Editing a minibinder against an Imm-5-like protein

The target was an Imm-5-like domain-containing protein from Bacillota. Its site comprised a helical surface with aromatic and charged side chains, flanked by loops near both ends of the chain.

Target sequence: MPKIKRKTLGYSGKASTLICELQDLMETQSEATLRKWCLDFAEHKILEIFEKRCPFENRPRNALQMARNCLNGSTDLFAVKDVLMKDCDVAARELNSDPAAQAAARAIGQATSSIHILNHTLEMFFYAAAAIAFDRVGLNAEKDVYDNITDEVCADYTADLQAIAIVNDANPAKIVWKKCQQR

Starting binder sequence: MKKDYFFVIGGLDDYDEEIIESLKEDMAELVKKKYPDVDPDDIDLENFEGIFKKYGIDSDDIDVDIFVFESDD

Computed backbone of the complex, before any changes:
């Protein structure tokens, strides 16, 4: 099979303090809470960006359904884990000409793979912020516009977690990550 | 202005999460040391070839996206 070396997708914003706060909140919550939160955001906020731009591409929607079925216990994770992110990544690789759709497909791939790679719940946000920004303003807006949208998306994602968070959860997730250094 | 670098790397499905995070830490330190003023879109995967060799990674098999977030000092 030919191997594809992908270009770097860079996105810069001033959400670093908000990301630190999000990481702190995430560390108080169970894996189940984090996975539901991430899938809900991708399904309710990001999938519509993808599907309005790519109305005949069903792979991201199907991957979300498979991931939801794993979360609900109706599908064995080992039966689907190899395809959960891969189908979204394949769709994204076809979309260099539509960065908003590409970022949306990447965000959904992070959300679906969060079922077995918990750190992808944070990484979904990076692509979600890019997808929402590119969908709203394209690639040629001023840096401050992207910074403001990124702050808004981070705050929205955090608020969604707060809405379902369990105060003093007895089983907080043990997340393997490098924490934001802006504290 | 302080910067946080986050890397999202596709194609490492078979790697332990702790190894992946160590790889990302090495990549972040390289960028902070050698390319602190370079736009993330201009950072080439070739800059990380030495790190990929350290971890036994073929750069033709992976995807890398770079996200940079800033705060005031």
């Amino acid at each position: 099979m030919p191997k594809i070396k992908r270009k770097t997708l860079g996105y810069s914003g001033k959400a670093s303090t908000l990301i630190c706060e999000l990481q702190d909140l995430m560390e108080t919550q169970s894996e189940a809470t984090l996975r539901k939160w991430c899938l809900d955001f991708a399904e309710h906020k990001i999938l519509e960006i993808f599907e309005k731009r790519c109305p005949f591409e069903n792979r991201p929607r199907n991957a979300l359904q498979m991931a939801r079925n794993c979360l609900n216990g109706s599908t064995d994770l080992f039966a689907v884990k190899d395809v959960l992110m891969k189908d979204c990544d394949v769709a994204a690789r076809e979309l260099n000409s539509d960065p908003a759709a590409q970022a949306a497909a990447r965000a959904i791939g992070q959300a679906t793979s969060s079922i077995h790679i918990l750190n992808h719940t944070l990484e979904m946000f990076f692509y979600a912020a890019a997808a929402i920004a590119f969908d709203r303003v394209g690639l040629n807006a001023e840096k401050d516009v992207y910074d403001n949208i990124t702050d808004e998306v981070c705050a929205d994602y955090t608020a969604d977690l707060q809405a379902i968070a369990i105060v003093n959860d007895a089983n907080p997730a043990k997340i393997v990550w490098k924490k934001c250094q802006q504290r | 202005m302080k910067k946080d670098y986050f890397f999202v790397i596709g194609g490492l499905d078979d790697y332990d999460e702790e190894i992946i995070e160590s790889l990302k830490e090495d990549m972040a330190e390289l960028v902070k040391k050698k390319y602190p003023d370079v736009d993330p879109d201009d950072i080439d995967l070739e800059n990380f070839e030495g790190i990929f060799k350290k971890y036994g990674i073929d750069s033709d098999d992976i995807d890398v996206d770079i996200f940079v977030f800033e705060s005031d000092d």

The 73-residue binder laid two strands against target Phe126 and Tyr127, and the second also formed backbone hydrogen bonds with the target's N-terminal loop. All structures and binding outcomes described here were computed, not measured. Each mutant was made from, and compared with, the running best, initially the starting binder.

Mutant 1. For phenylalanine 6 to tryptophan and phenylalanine 67 to lysine, the model expected binding to fall sharply. Both phenylalanines had rested on target Phe126, and binder Phe67 also met target Tyr11 and Tyr127. The mutant could not be placed reliably. This aromatic patch probably suited phenylalanine better than a charged lysine, though tryptophan's bulk may also have mattered.

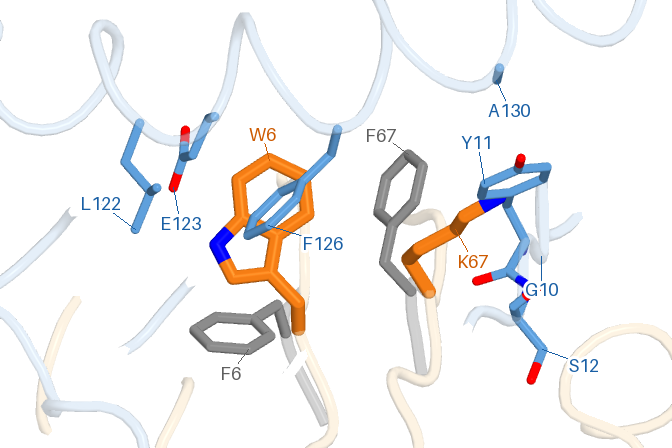
Phenylalanine 6 to tryptophan and phenylalanine 67 to lysine, overlaid on the earlier pose, with old side chains gray, new ones orange and target residues, including Tyr11 and Phe126, blue. In every panel, a dashed line is a polar contact in that particular model; only those that persist from model to model count as bonds in the text.

Mutant 2. Changing valine 8 to tyrosine and isoleucine 43 to leucine decreased predicted affinity. Valine had sat against target Glu123 and Tyr127; tyrosine left Glu123 and reached Met85, Asp89 and Arg106. Position 43 remained peripheral. The binder shifted and its Asp4 lost target Gln181, suggesting that the larger side chain fitted only at a cost elsewhere.

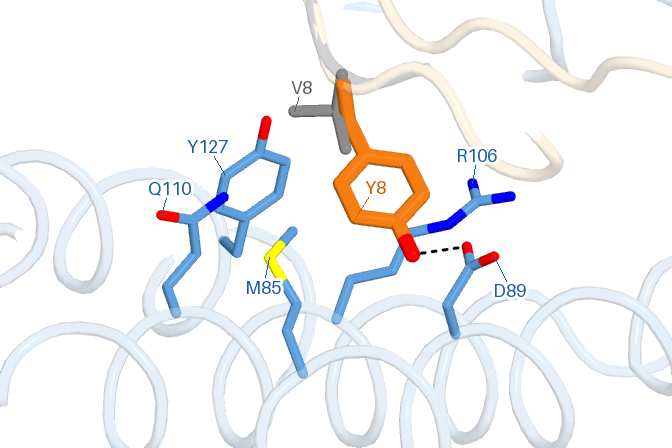
Valine 8 to tyrosine in the new pose, with target Met85, Asp89, Arg106 and Tyr127.

Mutant 3. With leucine 45 to glutamine and glutamate 70 to lysine, modelled binding got much worse. The leucine had only grazed the target, whereas the glutamate had made a backbone hydrogen bond with target Gly13 and a salt bridge with Lys143. No dependable pose emerged, possibly because of the charge reversal.

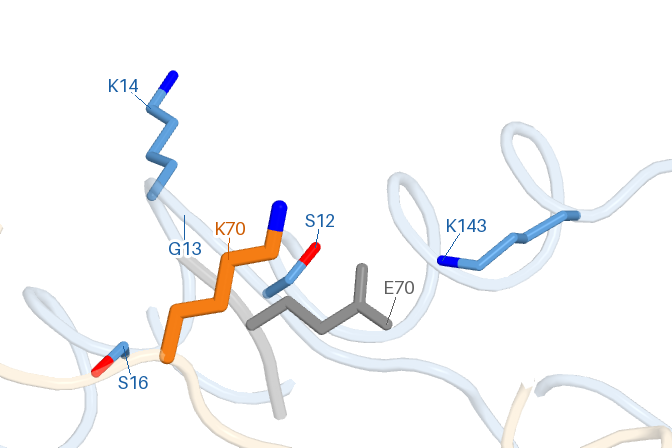
Glutamate 70 to lysine, with target Gly13, Lys14 and Lys143.

Mutant 4. For aspartate 4, serine 59 and phenylalanine 69, each to isoleucine, the model expected binding to fall steeply. Position 4 lost its hydrogen bond to target Gln181, position 69 lost target Gly13, Ala15 and Thr150 while gaining Tyr11, and position 59 made little contact. The binder moved, perhaps because isoleucine could replace neither a hydrogen-bond acceptor nor a broad ring.

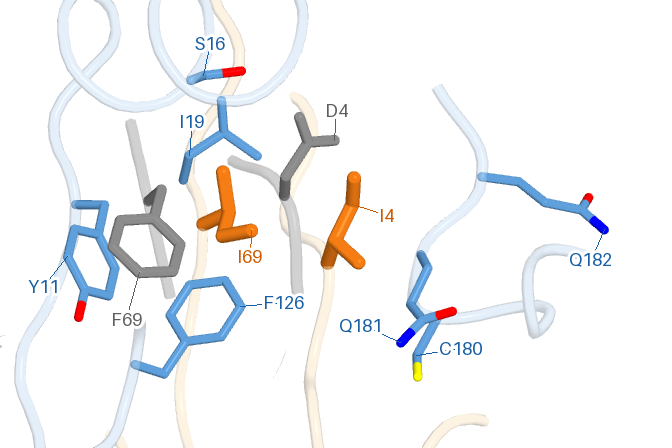
Phenylalanine 69 and aspartate 4 to isoleucine, with target Ile19, Phe126 and Gln181.

Mutant 5. Changing aspartate 13 to tyrosine and glutamate 18 to isoleucine increased predicted affinity. The aspartate, in a loop, had lacked a steady partner; tyrosine lay against target Met85 and Lys86 and hydrogen-bonded to Asp89. Isoleucine kept the first helix's contact with target Val176, plausibly a better nonpolar match. Either edit could have helped, and both were carried forward.

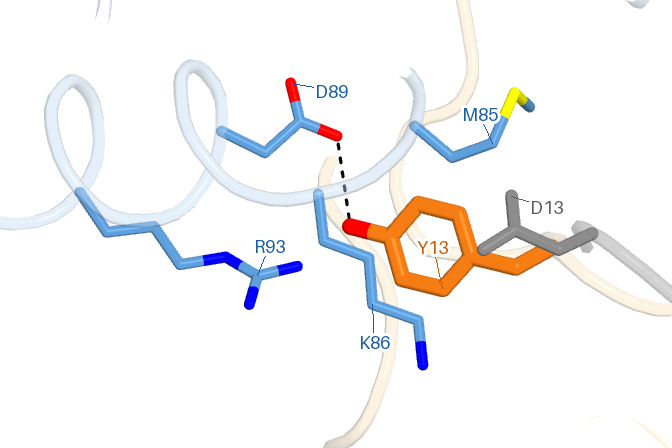
Aspartate 13 to tyrosine, with target Met85, Lys86 and Asp89.

Mutant 6. With isoleucine 66 to valine and glutamate 70 to lysine, predicted binding got far worse. No reliable complex was obtained. In the running best, these second-strand residues had only brushed the target, at Thr8 and at Gly13, Ala15 and Lys143 respectively, so contacts did not explain so large a loss.

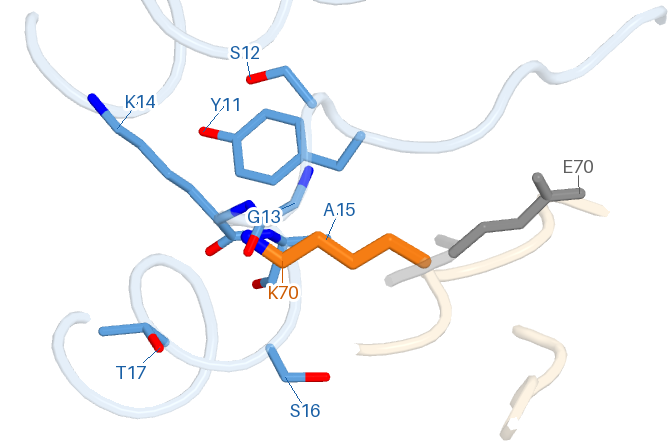
Glutamate 70 to lysine, overlaid on the earlier pose, with target Gly13, Lys14 and Ala15.

Mutant 7. For glycine 10 to histidine, aspartate 41 to asparagine and serine 71 to valine, the model expected binding to rise. The old residues had made little or no contact. Histidine reached from the first strand to hydrogen-bond with target Asp89, Arg106 and Tyr127, consistent with its ability to both donate and accept. In the loops, asparagine met target Lys7 and hydrogen-bonded to Thr8, while valine touched Gln181 and Gln182. All three edits entered the running best, their separate contributions unresolved.

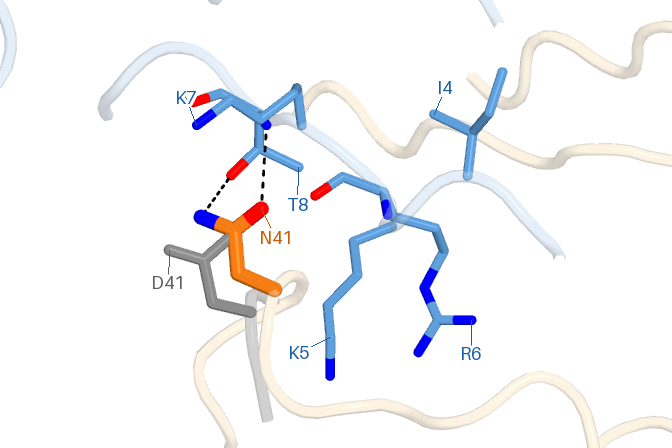
Aspartate 41 to asparagine, with target Lys7 and Thr8.

Mutant 8. Changing aspartate 14 to alanine and phenylalanine 67 to tyrosine greatly decreased predicted affinity. Alanine gave up only a marginal contact with target Lys81, and tyrosine kept target Phe126 and Tyr127 while adding Tyr11. Neighbouring strand contacts rearranged, but nothing clearly accounted for the drop.

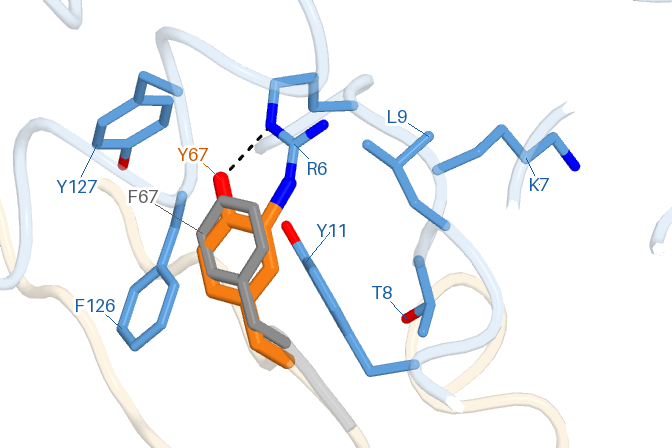
Phenylalanine 67 to tyrosine, with target Tyr11, Phe126 and Tyr127.

Mutant 9. With phenylalanine 6 to tyrosine and tyrosine 35 to leucine, modelled binding got worse. The new tyrosine retained target Phe126 and hydrogen-bonded to Glu123 and Gln181, but the pose shifted and binder Asp4 lost target Lys178 and Gln181. Loop position 35 had no steady contact either way, although an indirect effect was possible.

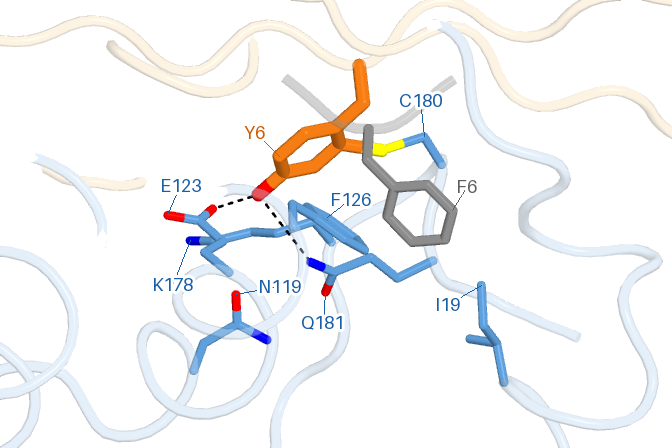
Phenylalanine 6 to tyrosine, with target Glu123, Phe126 and Gln181.

Mutant 10. For tyrosine 5 to aspartate, isoleucine 18 to valine and aspartate 72 to glutamate, the model expected binding to fall sharply. These positions lost, respectively, a faint contact with target Lys178, packing against Val176 and a backbone hydrogen bond to Gln182. The binder shifted and its Asp4 lost its partners, so several losses may have accumulated.

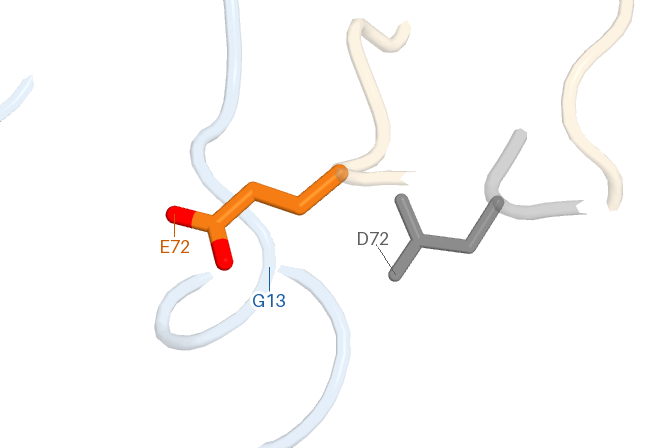
Aspartate 72 to glutamate in the new pose, with target Gly13.

Mutant 11. Changing phenylalanine 6 to tyrosine and isoleucine 51 to valine did not appreciably alter predicted affinity. Position 51 stayed outside the interface. Tyrosine kept target Phe126 and added a hydrogen bond to Glu123, perhaps offset by binder Asp4 losing target Gln181. Neither edit was retained.

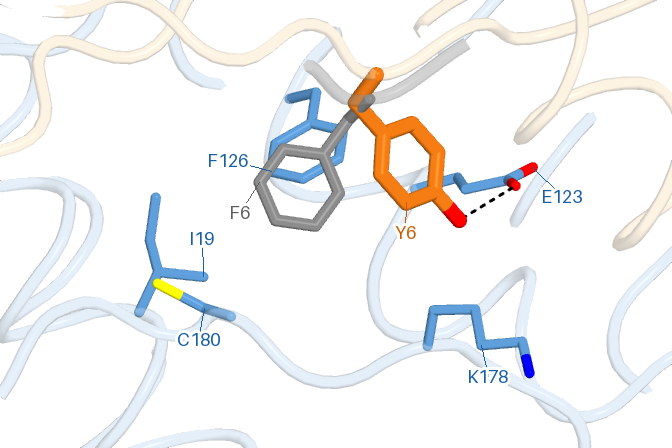
Phenylalanine 6 to tyrosine, with target Glu123, Phe126 and Cys180.

Mutant 12. With aspartate 4 to glutamate, valine 8 to isoleucine and valine 71 to serine, computed binding got worse. Isoleucine kept the same partners, but serine released target Gln181 and Gln182. Glutamate lost the salt bridge to target Lys178 and the hydrogen bond to Gln181, suggesting that charge alone was insufficient at position 4.

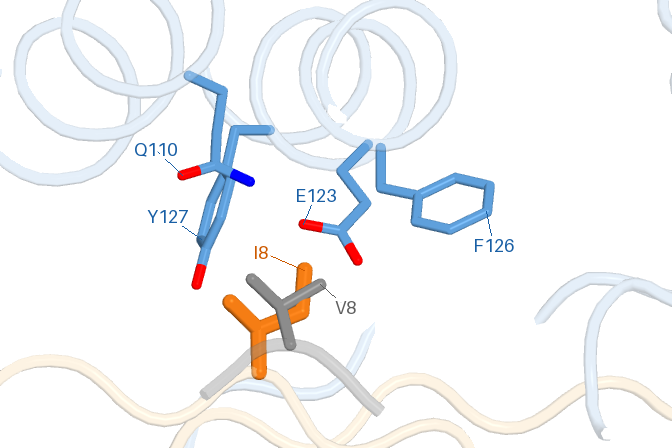
Valine 8 to isoleucine, with target Glu123 and Tyr127.

Mutant 13. For aspartate 4 to threonine, aspartate 63 to proline and glutamate 70 to leucine, the model expected binding to fall greatly. Placement became uncertain. The edits removed three acids, two of which had formed salt bridges: Asp4 with target Lys178, and Asp63 with target Arg93 and Arg106. Proline may also have distorted the second strand.

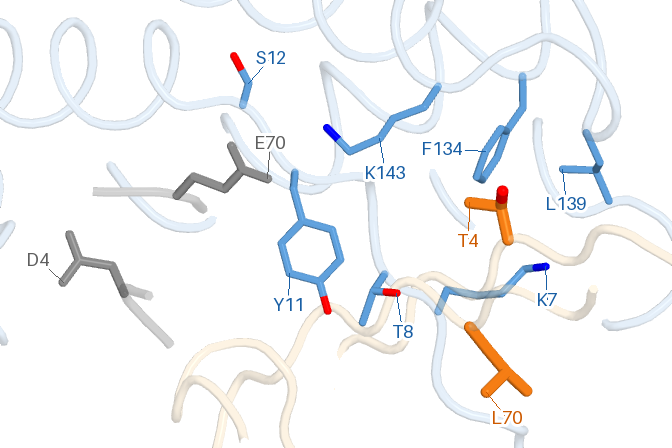
Aspartate 4 to threonine and glutamate 70 to leucine, overlaid on the earlier pose, with target Tyr11 and Lys143.

Mutant 14. Changing tyrosine 13 to phenylalanine, phenylalanine 69 to histidine and glutamate 70 to glutamine strongly decreased predicted affinity. Without its hydroxyl, position 13 lost the hydrogen bond to target Asp89. Histidine bonded to target Ser16 but left Ala15, Ile19 and Phe126, which probably preferred a large nonpolar ring. Position 70 moved its backbone hydrogen bond from target Ser16 to Tyr11.

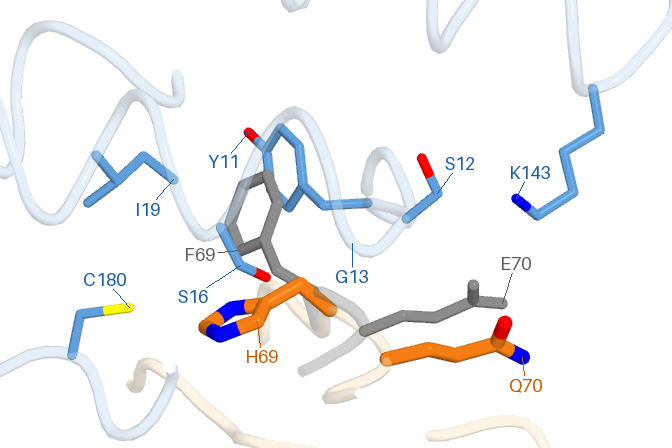
Phenylalanine 69 to histidine and glutamate 70 to glutamine, with target Tyr11, Ser16 and Ile19.

Mutant 15. With isoleucine 43 to aspartate, aspartate 65 to arginine and valine 68 to alanine, modelled binding got much worse. Position 65 lost its hydrogen bond to target Tyr127 and brought a positive charge near Arg106, a likely source of repulsion. Alanine exchanged packing against target Tyr11 for a backbone hydrogen bond, and position 43 remained unengaged.

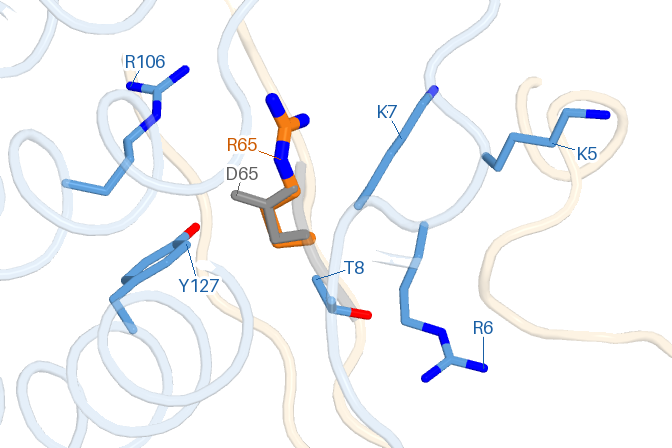
Aspartate 65 to arginine, with target Arg6, Arg106 and Tyr127.

Mutant 16. For glutamate 21 to threonine and phenylalanine 67 to valine, the model expected binding to fall steeply. It found no trustworthy arrangement. The helical glutamate had hydrogen-bonded to target Asn119 and rested against Val176 and Trp177, while the phenylalanine had covered Phe126 and Tyr127. The shorter replacements probably lacked that reach.

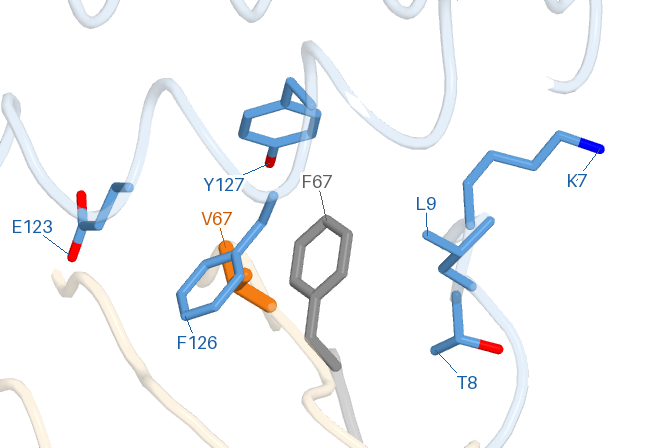
Phenylalanine 67 to valine, overlaid on the earlier pose, with target Phe126 and Tyr127.

Mutant 17. Changing valine 8 to phenylalanine and glutamate 17 to isoleucine greatly decreased predicted affinity. Valine had contacted target Glu123 and Tyr127, and glutamate target Ile117 and Val176. The mutant's pose was unresolved, but crowding at position 8 would fit the earlier losses involving tyrosine and isoleucine there.

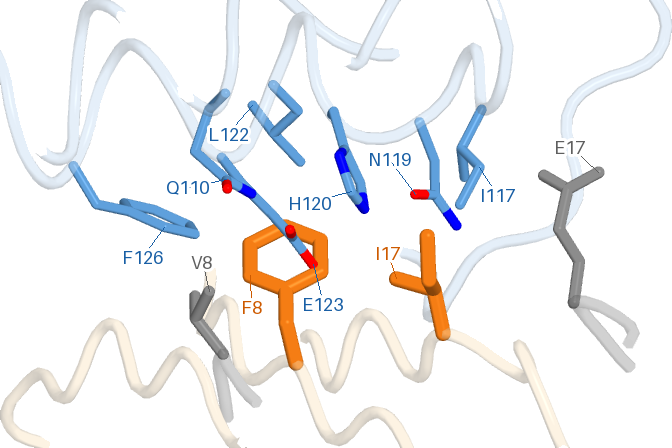
Glutamate 17 to isoleucine and valine 8 to phenylalanine, overlaid on the earlier pose, with target Ile117 and Glu123.

Mutant 18. With asparagine 41 to glutamate, isoleucine 62 to glutamate and phenylalanine 69 to isoleucine, predicted binding got worse. In a shifted pose, position 41 lost its hydrogen bonds to target Thr8, while position 62 stayed marginal. Position 69 kept target Phe126 but lost Ala15, Ser16 and Ile19, again suggesting that the ring covered this surface better.

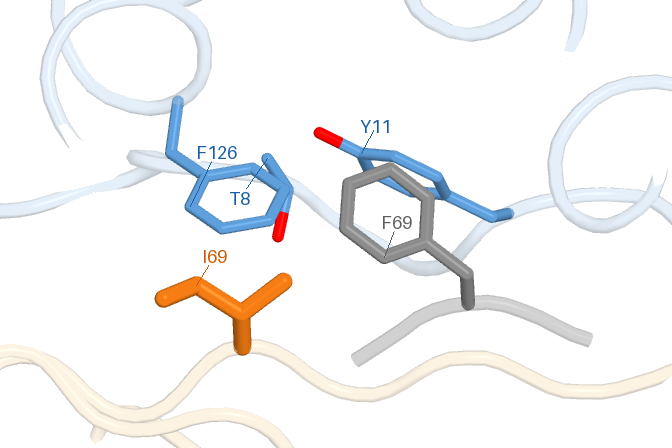
Phenylalanine 69 to isoleucine in the new pose, with target Tyr11 and Phe126.

The overall best was mutant 7, which differed from the start by His10, Tyr13, Ile18, Asn41 and Val71. Its interface was modelled with confidence, and its predicted binding was far better than the starting binder's.

Final binder sequence: MKKDYFFVIHGLYDYDEIIIESLKEDMAELVKKKYPDVDPNDIDLENFEGIFKKYGIDSDDIDVDIFVFEVDD

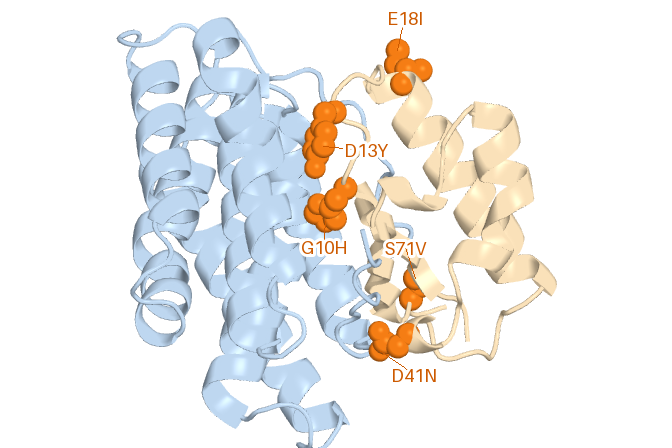
The final complex, with the target pale blue, the binder pale orange and side chains differing from the start as orange spheres.

Because edits always came in groups, preferences at single positions remained inferences. The predictions favored a nonpolar centre against target Phe126 and Tyr127: phenylalanine at binder positions 67 and 69, a small valine at 8, and phenylalanine or possibly tyrosine at 6. Around it, they favored hydrogen bonds from binder His10 and Tyr13 to target Asp89 and from binder Asn41 to target Thr8, with nonpolar side chains at 18 and 71. They also favored keeping the binder's aspartates at 4, 63 and 65, near target lysine and arginine residues, and its glutamate at 70. They disfavored positive charge at binder positions 65, 67 and 70, extra bulk at 8, proline at 63, and any tested replacement of either second-strand phenylalanine.